Side-chain replacements in a minibinder against a PknB PASTA domain

A leucine on a helix, with a methionine beside it, marks the site considered here on the PASTA domain of the probable serine/threonine-protein kinase PknB from Bifidobacterium longum. All structures and binding effects below come from computation, not measurement.

Target sequence: GKEKVAVPNITAGTDYVTAELMLKAVGLKAQANGPTGSTAVVVSINPGAGSQVDAGSTVTITTKA

Starting binder sequence: SEEERERAYNLYQAGKKAYKDAAKGPPHAYFFNRGNLSPETRKKLRELDEKLWKKYEKEFKRLVKEGDEEGLYKLFDEFVDEREKEAKKIVSQ

In silico complex, binder last:
Amino acid sequence: GKEKVAVPNITAGTDYVTAELMLKAVGLKAQANGPTGSTAVVVSINPGAGSQVDAGSTVTITTKA
Amino acid sequence: SEEERERAYNLYQAGKKAYKDAAKGPPHAYFFNRGNLSPETRKKLRELDEKLWKKYEKEFKRLVKEGDEEGLYKLFDEFVDEREKEAKKIVSQ
């Protein structure tokens, strides 16, 4: 891809839904590794915050209940 | 049900916050190559965002009132897709 996007600063403890929407807001896709219910929170993301990735790239969000 | 409406409300508020946070900071800006944006371009993007929120506001509020979480996810996808398409036109000029 010719366009680069910085992965948002999604920190551990962020609600999964909020993290998913943060990625969508900058043109990235989310893929959950773990639960995604209303109590699910982010453990980590890959690639990490600040990474420059192509628009439309997938960021994996590892979650816990 | 009231629980469904409450969850829809929370989802809508989380989506709005996520979008506003993504639009504010240079390190998190959606606007690709953020260091290259002129003040005029930034103004055009703010105007785009205002227009899109107005365009979609009634449907967002309807889905919240109906407690329709699936509909909210789909509408946010549509909103972001339209914004991405229009923003690319603005930054490529």
């Amino acid at each position: 891809g010719k366009e680069k996007v910085a992965v948002p600063n999604i920190t551990a403890g962020t609600d999964y839904v909020t993290a998913e929407l943060m990625l969508k807001a900058v043109g990235l896709k989310a893929q959950a590794n773990g639960p995604t219910g209303s109590t699910a929170v982010v453990v980590s993301i890959n690639p990490g915050a600040g990474s420059q990735v192509d628009a439309g790239s997938t960021v994996t969000i590892t979650t816990k209940a | 049900s009231e629980e469904e409406r409450e969850r829809a409300y929370n989802l809508y508020q989380a989506g709005k916050k996520a979008y506003k946070d993504a639009a504010k900071g240079p390190p998190h800006a959606y606007f690709f190559n953020r260091g290259n944006l002129s003040p005029e371009t930034r103004k055009k993007l703010r105007e785009l965002d205002e227009k899109l929120w107005k365009k979609y506001e009634k449907e967002f509020k309807r889905l919240v009132k109906e407690g329709d979480e699936e509909g909210l996810y789909k509408l946010f996808d549509e909103f972001v897709d339209e914004r991405e398409k229009e923003a690319k036109k603005i930054v490529s000029q």

Each step is compared with the parent sequence, the best design up to that point. The first parent, a 93-residue helical minibinder, has no reliably predicted position on the target.

Step 1 makes two binder replacements, H to E at loop position 28 and Y to K at position 73 in helix 3. Neither old residue has assignable contacts. The pair is expected to make no difference, and the binder's placement stays uncertain.

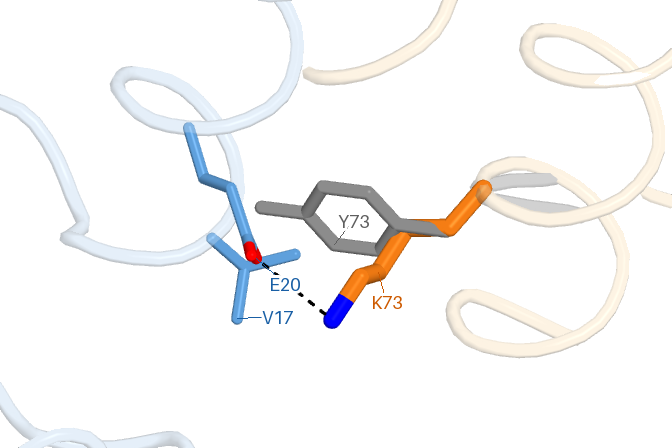
Y to K at position 73 near target V17 and E20, with the old side chain overlaid in gray, the new one orange and target residues blue. The close-ups each come from a single predicted structure, whose polar contacts are dashed; some don't hold up in repeat predictions, and the text doesn't count them.

Step 2 changes A to D at position 18 and Y to L at position 19, both in helix 1 and without known partners. Predicted binding is just as poor, with no dependable structure to interpret.

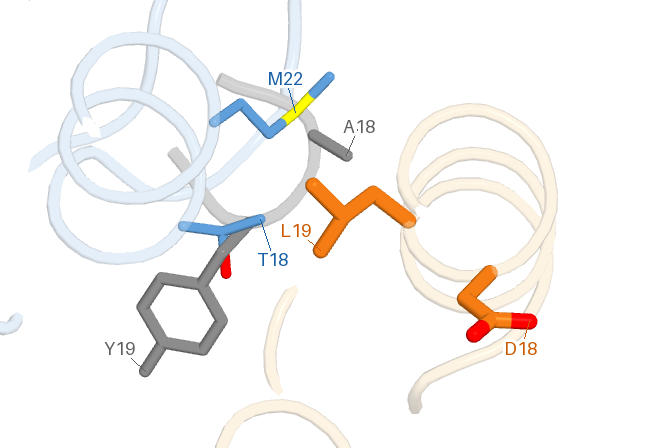
A to D at position 18 and Y to L at position 19, with target T18 and M22.

Step 3 combines V to A at position 64 in helix 2 with D to S at position 77 in helix 3, whose contacts are likewise undefined. No gain is expected, and the binder remains unplaced.

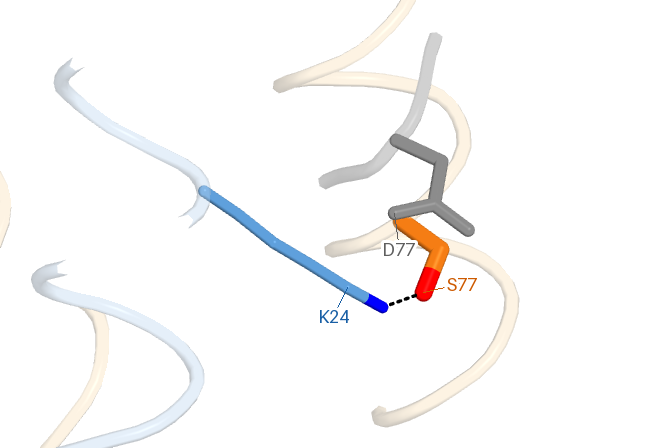
D to S at position 77, with target K24.

Step 4 enlarges two helix 1 residues of the starting sequence, G to L at position 15 and A to Y at position 22. This is expected neither to help nor to hurt. No credible binding mode emerges.

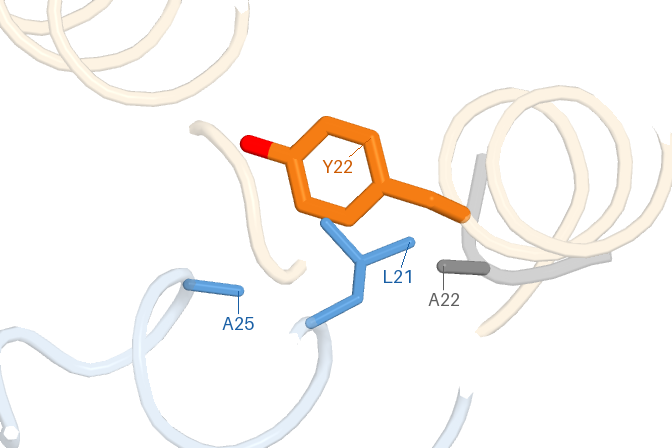
A to Y at position 22, with target L21 and A25.

Step 5 changes Y to N at position 30, a loop residue with no assignable partner. The replacement is expected to help and enters the parent sequence. The binder now has a defined placement, although its N30 only grazes target K4. That contact hardly explains the gain; the bulky tyrosine may obstruct the loop's approach.

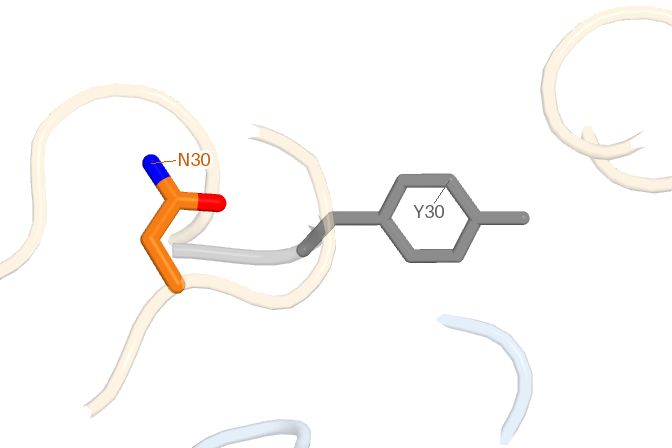
Y to N at position 30, with the old binder overlaid on the new.

Step 6 changes D to L at position 21 in helix 1, where the aspartate makes no lasting target contact. Little change in binding is expected, so the parent stays. The new leucine meets target M22 and the binder shifts, its K17 pairing with target D15 and its K17 and A18 resting against target T18. Losses may offset these gains, as binder L11 leaves target V17 and L21, and binder A22 leaves target V26.

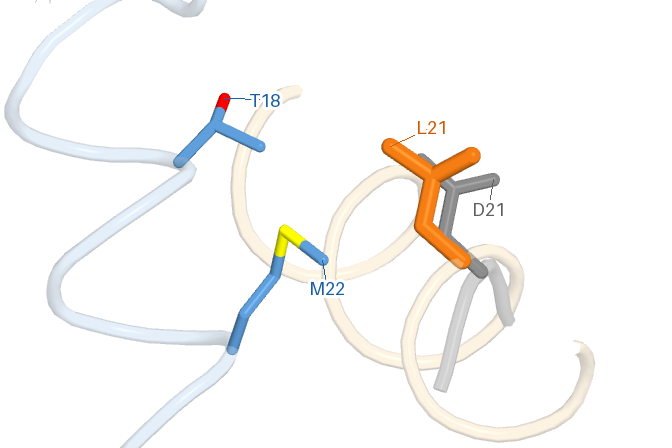
D to L at position 21, with target T18 and M22.

Step 7 changes D to W at position 77, where the aspartate lies against target K24 and forms a salt bridge with it. This is expected to hurt greatly and is dropped. The binder can no longer be placed reliably, plausibly because a large neutral ring displaces a complementary charge.

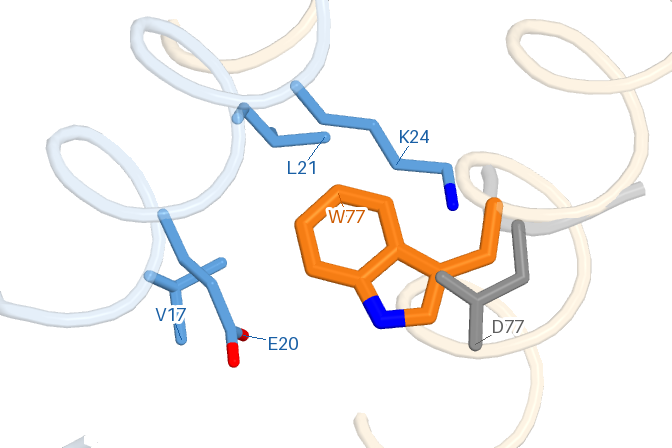
D to W at position 77, with target V17, E20, L21 and K24.

Step 8 changes H to S at position 28, where the histidine brushes target Q52. A large loss in binding is predicted, and the parent is retained. Placement becomes uncertain, which so faint an original contact does not explain.

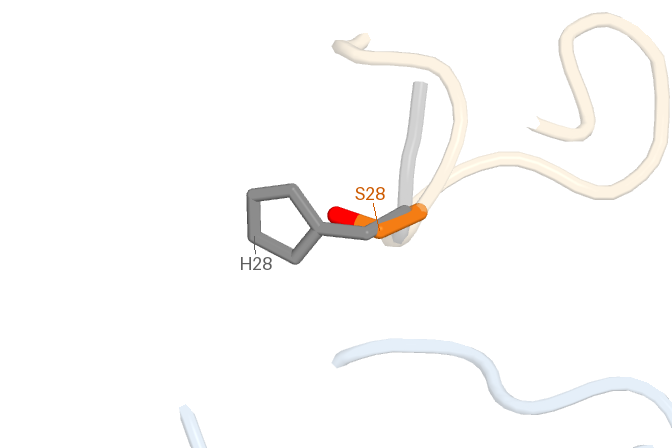
H to S at position 28, with the old binder overlaid on the new.

Step 9 pairs A to W at position 14 in helix 1 with E to V at position 69 in helix 3. The alanine lightly touches target T18 and M22, while the glutamate has no stable target partner. Together they are expected to hurt badly, and neither is kept. No trustworthy arrangement remains; tryptophan may crowd the target helix, but its effect is not isolated.

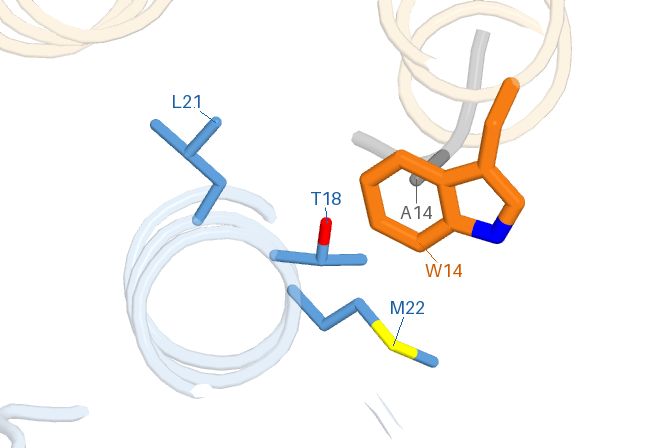
A to W at position 14, with target T18, L21 and M22.

Step 10 changes H to K at position 28, again removing the histidine near target Q52. It is expected to hurt, though less than serine, and is set aside. Without a dependable model of the complex, the cause is unclear.

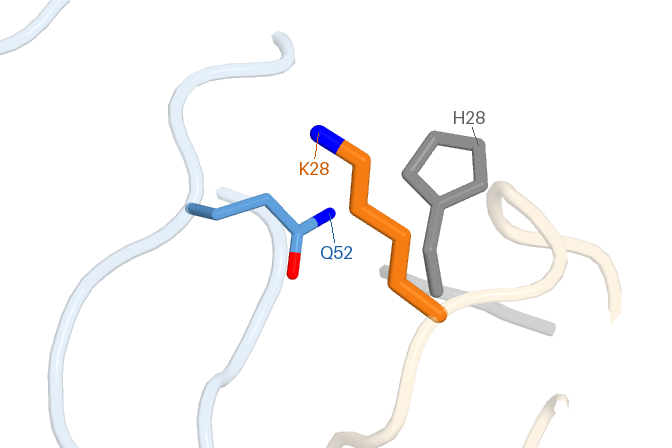
H to K at position 28, with target Q52.

Step 11 changes G to F at position 15 in helix 1 and F to Y at loop position 31. The glycine skims target L21 and A25, and the old phenylalanine sits against target V5 and V26. Expected binding is about level, leaving the parent unchanged. Binder F15 covers target L21 and binder Y31 hydrogen-bonds to target E3. The binder also moves, trading contacts at its L11 and A22 for others at A18, D21 and H28, perhaps an even exchange.

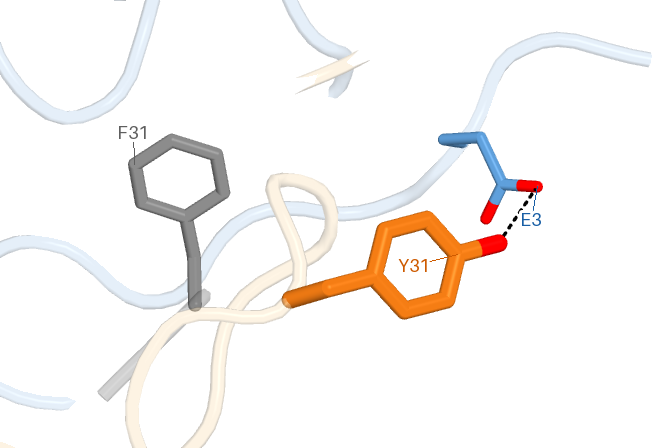
F to Y at position 31, with target E3.

Step 12 combines G to I at position 15 with H to S at position 28, replacing the light contacts with target L21 and A25 and with target Q52, respectively. The pair is expected to help, and both carry forward. Binder I15 presses on target L21, and binder S28 forms a backbone hydrogen bond with target Q52. In the shifted complex, binder A18 meets target L21 and binder D21 and A22 meet target M22, while the contacts lost in step 6 go again. Better nonpolar coverage of the helix may account for the gain, but neither replacement can claim it alone. Because serine by itself is expected to hurt, its effect appears to depend on context.

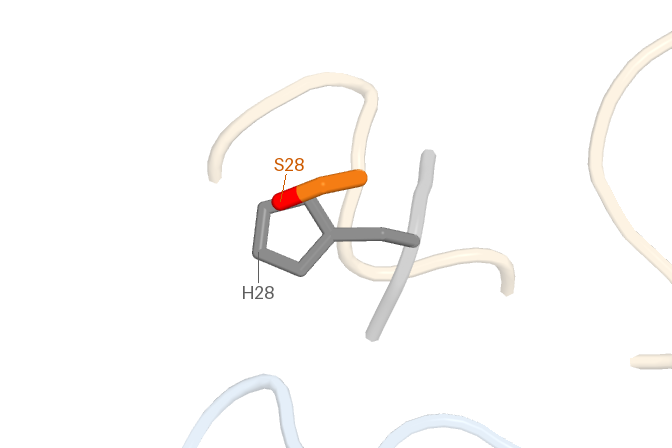
H to S at position 28, with the previous binder superimposed.

Step 13 changes R to Y at loop position 34, which has no consistent target contact, and F to W at position 76 in helix 3, which nestles against target L21, K24 and A25. These replacements are expected to hurt and are discarded. Binder Y34 reaches target A6 and G50 and hydrogen-bonds to the backbone of V7 and N9. Binder W76 retains target L21 and A25 and bonds to the L21 backbone, but loses K24. The larger ring may push the binder into a poorer fit, though the contacts give no clear explanation.

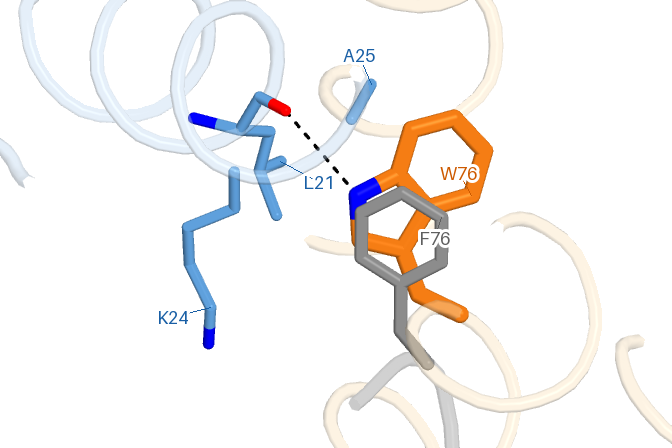
F to W at position 76, with target L21, K24 and A25.

Step 14 changes F to M at position 31, now against target A25 and V26, and R to W at the unengaged position 34. The predicted effect is negligible, and the parent stands. Binder M31 holds no contact, but W34 lies against target E3, and a shift brings binder P26 onto target A6, P8 and G50. Gains and losses probably cancel.

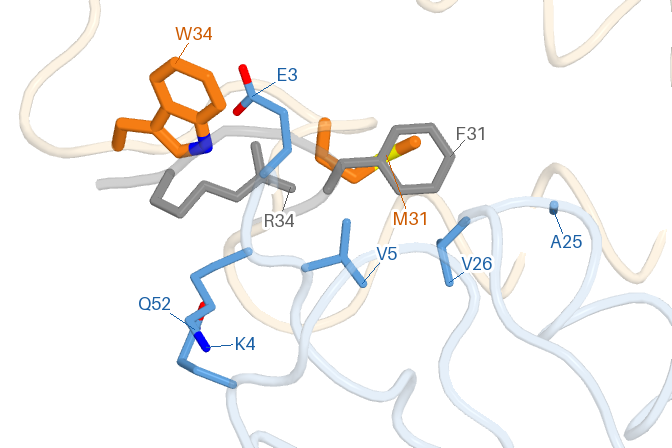
F to M at position 31 and R to W at position 34, with target E3, K4, V5, A25, V26 and Q52.

Step 15 changes L to Y at loop position 37, where the leucine has no regular target partner. It is expected to leave binding much the same and is not adopted. Binder Y37 hydrogen-bonds to target E3, and binder R34 forms a salt bridge there. Helix 1, however, slips off target M22, which may cancel the benefit.

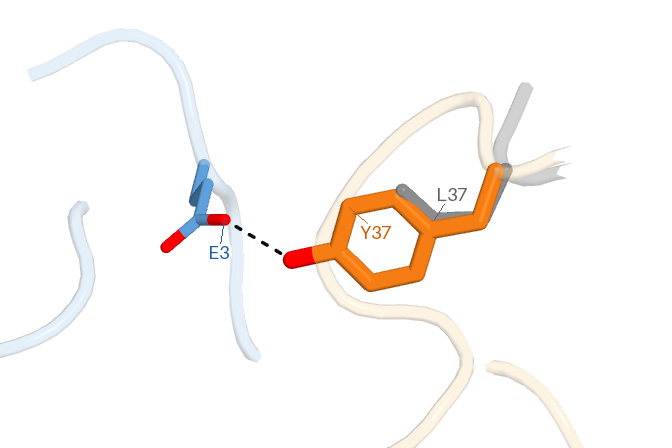
L to Y at position 37, with target E3.

Step 16 changes D to L at position 21, now against target M22, and E to K at position 84 in helix 3, where the glutamate lies near the similarly charged target E3. The combination is expected to help greatly and becomes the parent sequence. Binder L21 gives target M22 a nonpolar partner, and binder K84 forms a salt bridge with target E3. The contacts with target D15 and T18 seen in step 6 return. That step's neutral result suggests that turning repulsion into attraction matters here, but the parents differ and the lysine is never tested alone.

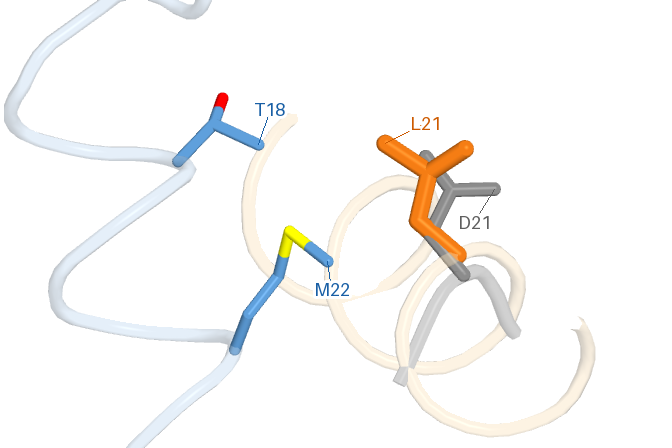
D to L at position 21, with target T18 and M22.

The best design carries I15, L21, S28, N30 and K84. It has a confidently modelled interface and is predicted to bind far better than the start.

Final binder sequence: SEEERERAYNLYQAIKKAYKLAAKGPPSANFFNRGNLSPETRKKLRELDEKLWKKYEKEFKRLVKEGDEEGLYKLFDEFVDERKKEAKKIVSQ

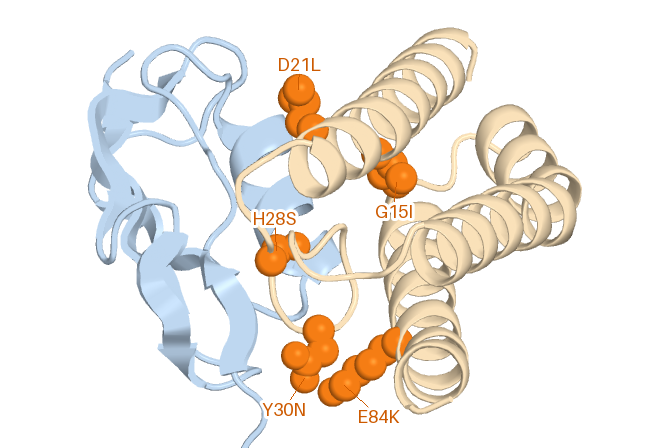
The final complex, with the target pale blue, the binder pale orange and side chains that differ from the start as orange spheres.

The predictions favor a binder that covers the target helix with nonpolar side chains. Binder I15, A18, Y73 and F76 surround target L21; binder A18, L21 and A22 meet target M22; binder F76 and V80 cover target A25; and binder F32 rests on target V26. Around this patch they favor complementary charges, with binder K17 facing target D15, binder D77 facing target K24, and binder K84 and K88 facing target E3. In the binder loop, asparagine is preferred to tyrosine at 30, and serine at 28 is favored only alongside isoleucine at 15.

The predictions argue against tryptophan at binder position 77 and lysine at 28, and, less certainly because the replacements are paired, against tryptophan at 14 or 76 and an acidic residue at 84. Variants that add aromatic contacts from position 34 or 37 bring no expected gain.